The target is a ketosteroid isomerase homolog from Alphaproteobacteria, and the sequence here may be one domain of the protein. The site is a stretch of β-strand with the loops beside it, and the binder is a nanobody (VHH) of 126 residues.

Target sequence: MSDIAELEAAENARCNALMNNDVDGLAAMLADDLAHVHLNGNVDGKDAYLAGVRDRFRFLSVRRDNLQIRVIGDTAVMIGDLIQQTRTLETNTDFDIKAVTTQVWARQNGKWTLNTCHNALPA

Starting nanobody: EVQLVESGGGLVQAGDSLRLSCTASGRSVDYYIIAWFRQAPGKEREFVSVIIPLLGRTDYADSVRGRFSISADSAKNTVYLQMNSLKPEDTAVYYCAVNPTITGGDQSRPDFYDHWGQGTQVTVSS

In silico complex, binder last:
């Protein structure tokens, strides 16, 4: 199986874990030193990010379109559209996001894990 | 479907201040892109200001920057446009408008927004 096919499968599994609120499955896909950059510029580490998924949000739909993947040895850069519908648990309010998301994946011992996720508004 | 109601318009003199309100029904304004536009008779709608409360972002047309201020009050589900140092050229019908998706694009264009209020008249006499 190609590295591209593995990375596509990994991102699909990550999106499914979000939509199913599978926090443990999601945690297994993330590097211990994850940096997640939110649309507002705040940066979460792995534990803070997972706490948000567990306690603050539900992900009603998560779709990636137009993924461009570049593999450079044991590192991959993935860029594409994010189309997402999110529910806040505090107010039980739904909201929609369309963003461009850049991800850096790292392969260690044959396994791709997500090291960095950076969200930006499209131009 | 979101409904938007503008209020606070009126007749004032040049140099006066006025505060417009845009109250939304349903979903919290925190999760919208909300803008004010204005339209003078015989003119096209002109961008005034935009707020994205979720992202903590605001922007203004150059003609109003420094005089107008946009803000949101989540408890009242209302967006305000504080208009200071009003000039006769600020005379227009003021509309609030929303895009219910947090996204990019040209926020200064009317076709970026899906829902519009009925408008409130502001008249500034010299």
């Amino acid at each position: 199986m190609s590295d591209i096919a593995e990375l596509e499968a990994a991102e699909n599994a990550r999106c499914n874990a979000l939509m199913n609120n599978d926090v443990d499955g999601l945690a297994a896909m993330l590097a211990d030193d994850l940096a997640h950059v939110h649309l507002n510029g705040n940066v979460d580490g792995k534990d803070a990010y997972l706490a948000g998924v567990r306690d603050r949000f539900r992900f009603l739909s998560v779709r990636r379109d137009n993924l461009q993947i570049r593999v450079i040895g044991d590192t991959a850069v993935m860029i594409g559209d994010l189309i997402q519908q999110t529910r806040t648990l505090e107010t039980n309010t739904d909201f929609d996001i369309k963003a461009v998301t850049t991800q850096v994946w790292a392969r260690q011992n044959g396994k791709w894990t997500l090291n960095t996720c950076h969200n930006a508004l499209p131009a | 479907e979101v409904q938007l109601v503008e209020s606070g318009g009126g007749l004032v003199q040049a140099g006066d201040s006025l505060r417009l309100s845009c109250t939304a029904s349903g979903r919290s304004v925190d999760y919208y892109i909300i803008a004010w536009f204005r339209q003078a008779p015989g003119k096209e709608r002109e961008f005034v200001s935009v707020i994205i409360p979720l992202l903590g972002r605001t922007d203004y047309a150059d003609s109003v920057r420094g005089r107008f201020s946009i803000s949101a009050d989540s408890a009242k589900n209302t967006v305000y446009l504080q208009m200071n140092s009003l000039k006769p050229e600020d005379t227009a019908v003021y509309y609030c408008a929303v895009n219910p998706t947090i996204t990019g694009g040209d926020q200064s264009r009317p076709d970026f927004y899906d829902h519009w209020g009925q408008g409130t008249q502001v008249t500034v006499s010299s």

Numbering runs sequentially along each chain and follows no antibody scheme. The structures are predicted, and every effect on binding is a judgment computed from the modelled interface, with nothing measured.

At the start, the nanobody's CDR3 lies along the target strand from Asp96 to Lys98. CDR1 reaches target Thr88, Thr93, Asp94 and Phe95. In CDR2, Leu54 also meets Phe95, while Leu55 rests against target Leu39, Asn40 and Leu121. Each variant is built on the best design so far, called the incumbent, and compared with it.

## Variant 1: Q107Y

Gln107 in the binder's CDR3 has no consistent contact with the target. With tyrosine in its place the design ranks better, and it becomes the incumbent.

Tyr107 only grazes target Leu121, but binder Thr103 now packs against target Lys98. So light a touch from the ring explains little on its own, and the tyrosine may instead help settle CDR3 against the strand.

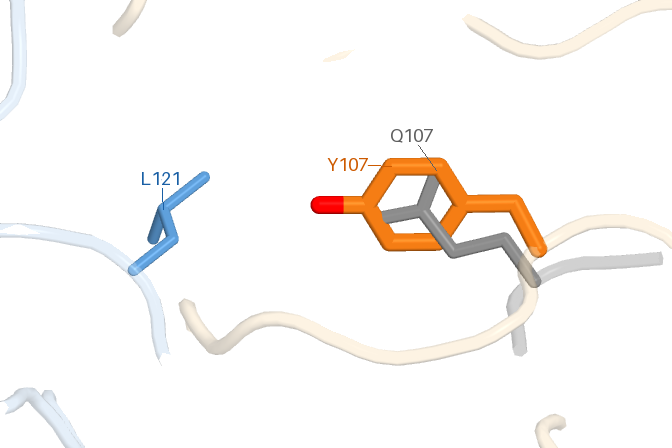
Close-up of Q107Y near target Leu121, with the old side chain in gray, the new one in orange and the target in blue. The close-ups each come from a single predicted structure, whose polar contacts are dashed; some don't hold up in repeat predictions, and the text doesn't count them.

## Variant 2: T103L

Thr103, also in CDR3, hydrogen-bonds to the backbone of target Lys98 and packs against that residue. The predicted effect of leucine is strongly negative, so threonine stays.

The variant has no reliable pose from which to read contacts. Leucine is bulkier and lacks a hydroxyl, so it probably gives up the hydrogen bond while crowding the edge of the strand.

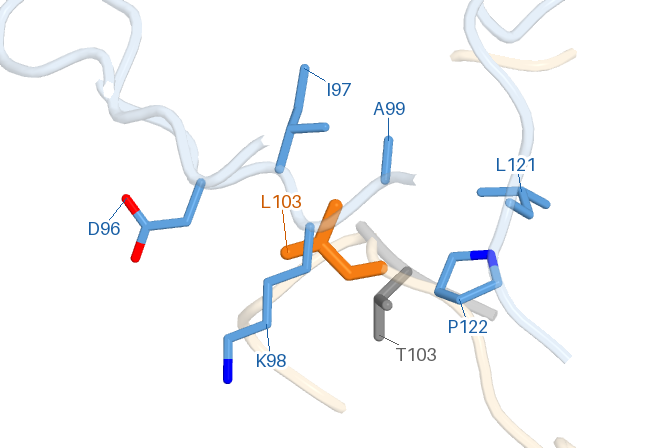
T103L laid onto the earlier design's pose, with target Asp96 to Ala99, Leu121 and Pro122.

## Variant 3: Y31A

Tyr31 in CDR1 spreads across target Thr88, Thr93 and Phe95. The alanine variant outperforms the incumbent in silico by a wide margin and replaces it.

Ala31 keeps only the contact with Phe95. Nearby, binder Arg27 stops packing on target Thr93 and gains a salt bridge to target Asp96. A plausible reading is that the large ring holds CDR1 away from its best position, whereas a methyl group lets the loop settle and still offers Phe95 a nonpolar surface. A residue that touches more of the target is not necessarily a better fit.

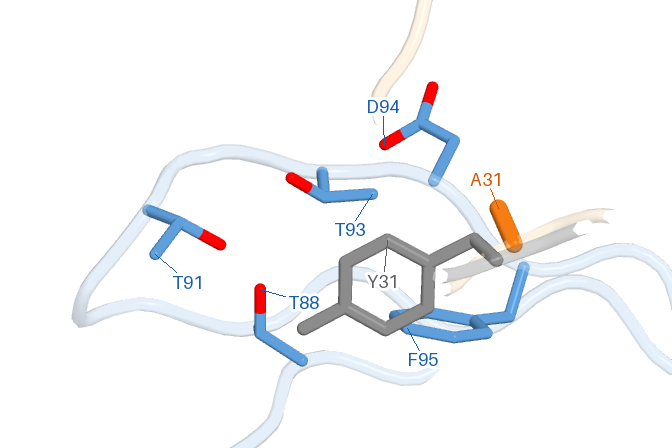
Y31A beside target Thr88, Thr91, Thr93, Asp94 and Phe95.

## Variant 4: I102Q

The backbone of Ile102 in CDR3 hydrogen-bonds to the backbones of target Asp96 and Lys98, as paired β-strands do. The calculation heavily disfavors glutamine here, and the substitution is dropped.

No trustworthy pose emerges. Glutamine has the same backbone groups, so the cause is likely indirect. Isoleucine, being β-branched, favors an extended conformation and can shield backbone hydrogen bonds from water, and a flexible polar side chain does both less well.

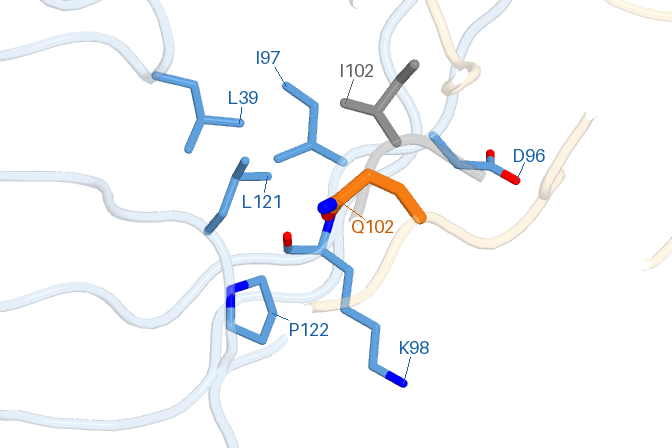
I102Q with target Leu39, Asp96, Ile97, Lys98, Leu121 and Pro122.

## Variant 5: A31S

Binder Ala31 rests against target Phe95, and serine adds a single hydroxyl to it. This variant ranks far worse, and alanine is retained.

Ser31 still packs on Phe95 and even adds a hydrogen bond to the backbone of target Asp94, so the contacts do not account for the drop. Perhaps that bond fails to repay the cost of stripping water from a hydroxyl beside an aromatic ring. Of the three residues seen here, only alanine is both small and nonpolar.

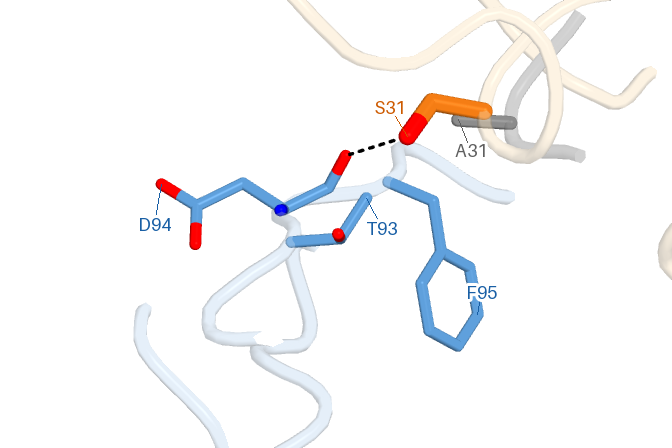
A31S next to target Thr93, Asp94 and Phe95.

## Variant 6: G104D

Gly104 in CDR3 brushes target Leu121 and Pro122. Aspartate underperforms badly in silico, leaving the incumbent unchanged.

Asp104 packs against both residues, but this closer contact sets a carboxylate against nonpolar side chains that cannot satisfy its charge. The added bulk may also be a burden.

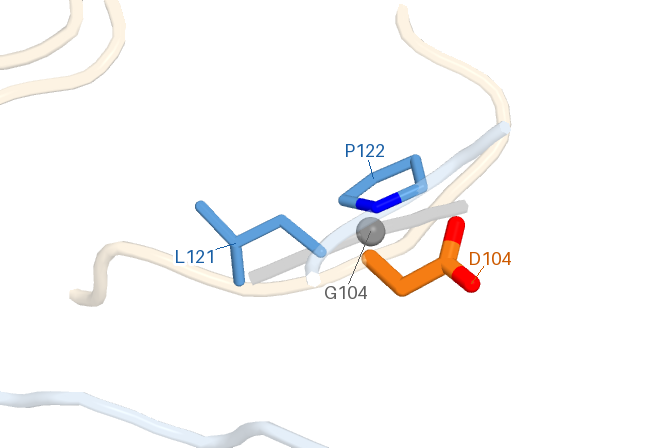
G104D beside target Leu121 and Pro122.

## Variant 7: G104M

The same glycine, in light contact with target Leu121 and Pro122, now becomes methionine. The predicted effect is again large and negative, and glycine remains.

Met104 packs on target Leu121, Pro122 and Ala123, a reasonable chemical match. Since a charged and a nonpolar side chain both fare poorly, size is the likelier common cause. Either could push CDR3 off its preferred path along the strand.

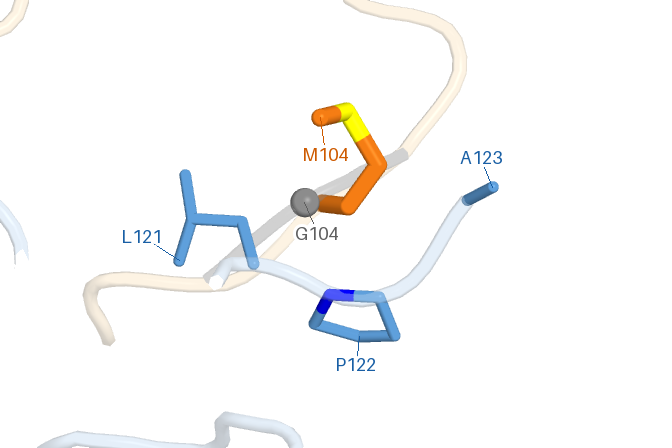
G104M with target Leu121, Pro122 and Ala123.

## Variant 8: G104A

Alanine adds just a methyl group where binder Gly104 skims target Leu121 and Pro122. The variant ranks about level with the incumbent and is not carried forward.

Ala104 packs on Pro122, while neighboring Thr103 loses both its hydrogen bond and its packing with target Lys98. The gain and the losses may offset each other. Tolerance of alanine suggests that the position needs a small residue more than it needs the unusual backbone freedom of glycine.

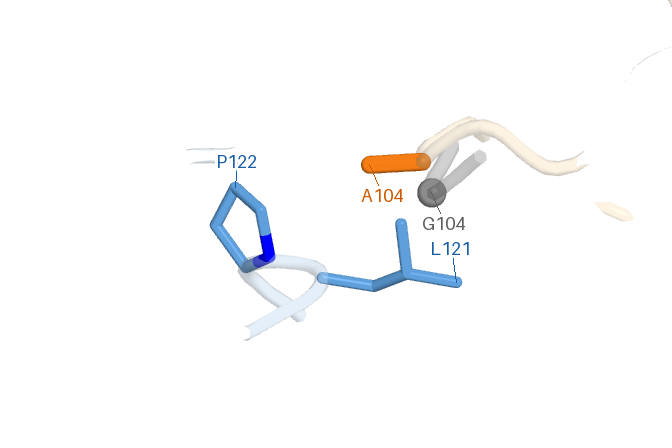
G104A near target Leu121 and Pro122.

## Variant 9: L54H

Leu54 in CDR2 packs against target Phe95. Histidine is favored by the calculation, and this variant takes over as the incumbent, carrying Q107Y+Y31A+L54H.

His54 has the same partner, so the gain does not come from reaching a new target residue. Its flat ring may meet the phenyl ring better than branched leucine does, while its nitrogens can face water.

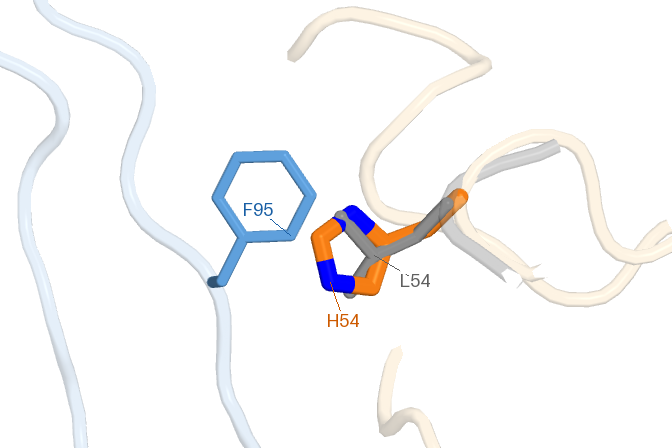
L54H against target Phe95.

## Variant 10: T101L

Thr101 in CDR3 lies against target Asp96, Ile97 and Lys98. Leucine ranks much worse, and the incumbent stands.

The pose becomes too uncertain to interpret. Threonine is compact and β-branched, which suits a residue right beside the paired backbones. Leucine extends farther and may keep the strands from closing, much as is suspected at position 103.

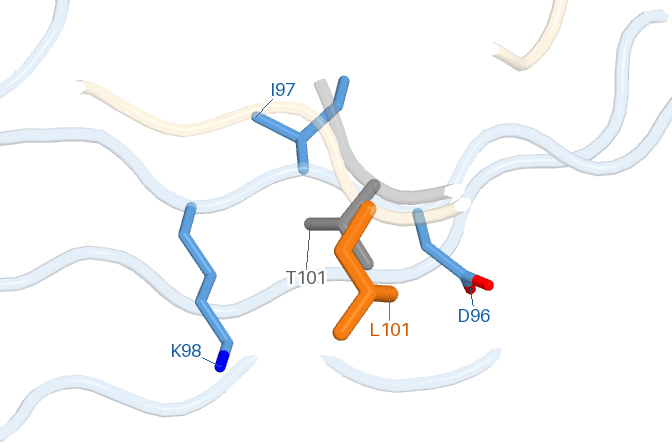
T101L laid onto the earlier design's pose, with target Asp96, Ile97 and Lys98.

## Variant 11: R27N

Arg27 in CDR1 packs on target Asp94, hydrogen-bonds to its backbone and forms a salt bridge with target Asp96. The calculation strongly disfavors asparagine, so arginine is kept.

The variant cannot be placed on the target with confidence. Asparagine can donate hydrogen bonds, but it is short and neutral. This acidic stretch appears to call for the reach and positive charge that let arginine engage both aspartates.

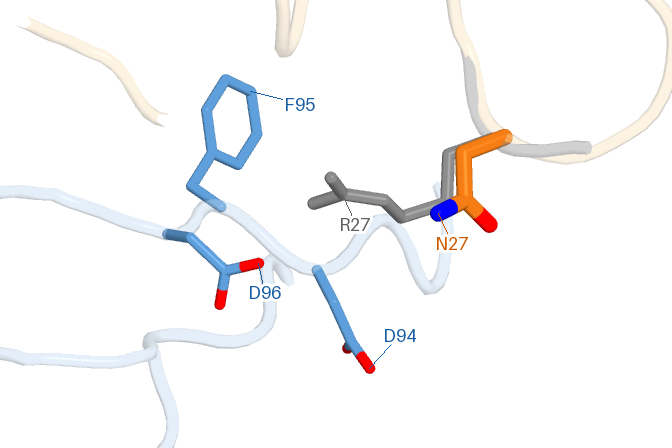
R27N laid onto the earlier design's pose, with target Asp94, Phe95 and Asp96.

## Variant 12: D30Y

Asp30 in CDR1 makes only glancing contact with target Phe95. With tyrosine the predicted effect is negative, and the substitution is set aside.

Tyr30 touches Phe95 just as lightly, so being near the target's ring does not produce aromatic packing. The contacts leave the decline unexplained, though aspartate may help shape the loop.

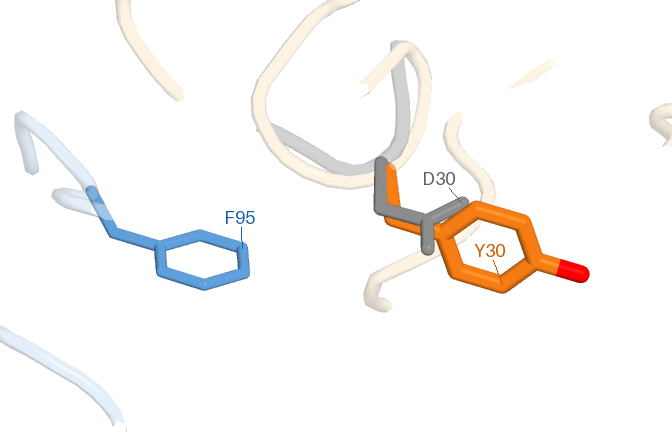
D30Y near target Phe95.

## Variant 13: G104D

Aspartate returns at position 104, this time on the incumbent containing His54, where the glycine lightly touches target Lys98, Leu121 and Pro122. The variant ranks far below the incumbent and is discarded.

Asp104 packs on Pro122 and forms no salt bridge with the nearby Lys98. Binder Ser28 gains contact with target Thr93, while Thr103 loses its packing on Lys98, which hints at a shift in how the nanobody sits. The same result in two backgrounds supports the idea that room here is limited.

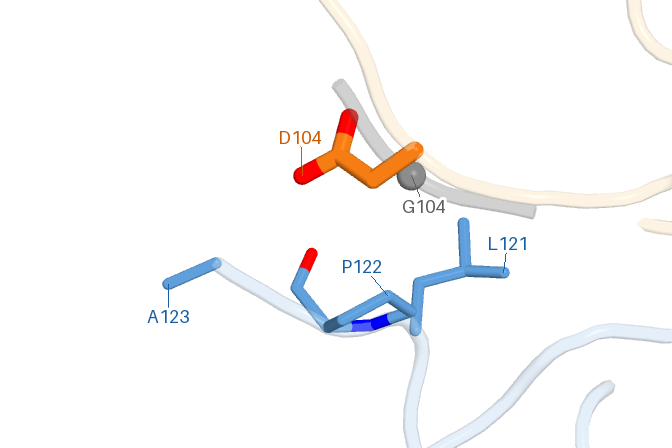
G104D with target Leu121, Pro122 and Ala123.

## Variant 14: R57E

Arg57 in CDR2 has only a marginal contact, with target Leu121. Reversing its charge with glutamate makes the design underperform severely in silico, and arginine stays.

No dependable pose is found, and the loss of so faint a contact hardly explains that. Glutamate might be repelled by the target's acidic groups, or arginine might support the nanobody's own loops.

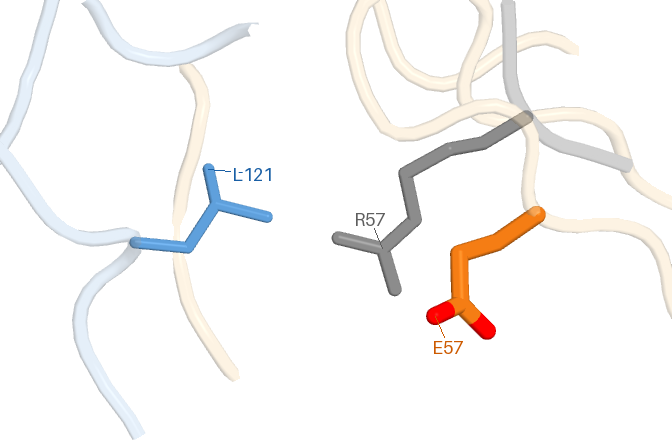
R57E near target Leu121.

## Variant 15: H54R

His54 in CDR2 sits against target Phe95. Arginine has a sharply negative predicted effect, so histidine is retained.

Arg54 still packs on Phe95, as leucine and histidine do, so the contact alone does not separate the three. The Phe95 surface seems to prefer a compact, largely neutral partner, ideally a ring, to a long charged chain.

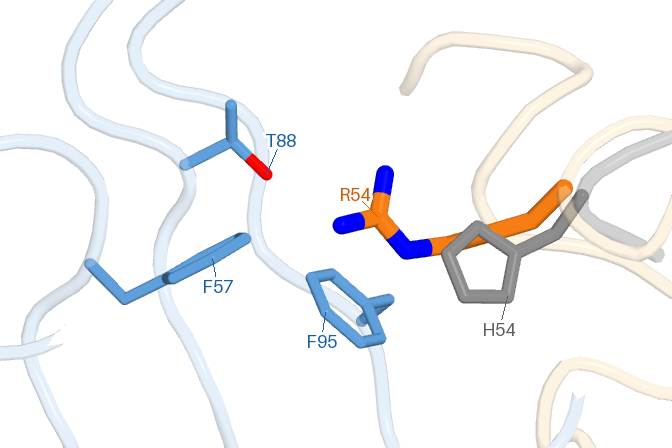
H54R with target Phe57, Thr88 and Phe95.

## The resulting design

The best design is variant 9, Q107Y+Y31A+L54H. It ranks far better than the starting nanobody, and its interface is predicted with confidence. Y31A gives the largest step of the three.

Final sequence: EVQLVESGGGLVQAGDSLRLSCTASGRSVDAYIIAWFRQAPGKEREFVSVIIPHLGRTDYADSVRGRFSISADSAKNTVYLQMNSLKPEDTAVYYCAVNPTITGGDYSRPDFYDHWGQGTQVTVSS

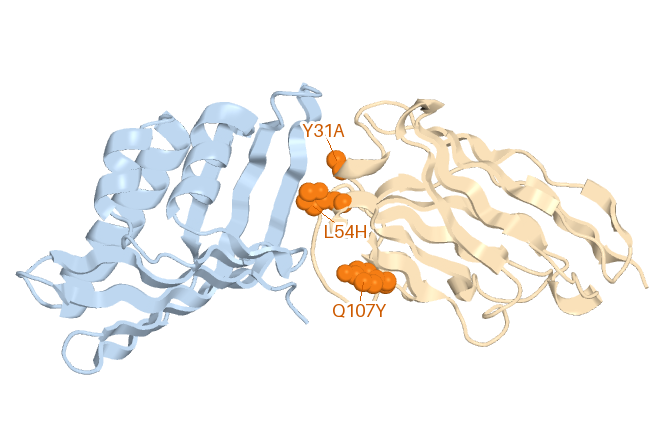
The whole final complex, with the target in pale blue, the binder in pale orange and the side chains that differ from the start as orange spheres.

## What the predictions favor for this target

The modelled interface centers on the target strand from Asp94 to Lys98. The predictions favor β-branched residues along the paired part of CDR3: Thr101 against target Asp96 to Lys98, Ile102 making the backbone hydrogen bonds, and Thr103 engaging Lys98. Binder position 104, facing target Leu121 and Pro122, does best as glycine or alanine.

Target Phe95 is best met by a small nonpolar residue at binder position 31 and a compact ring, histidine, at 54. Target Asp94 and Asp96 favor the long, positive Arg27. Binder Leu55 covers target Leu39, Asn40 and Leu121, though no substitution tests it. At the margins, the calculation prefers Tyr107, Asp30 and Arg57 to the alternatives tried, for reasons that are less clear.

The predictions argue against leucine at 101 or 103, glutamine at 102, anything larger than alanine at 104, bulk or a hydroxyl at 31, arginine at 54, a short neutral residue at 27 and a charge reversal at 57. Extra contacts are a poor guide here, since several variants gain them and still rank far worse.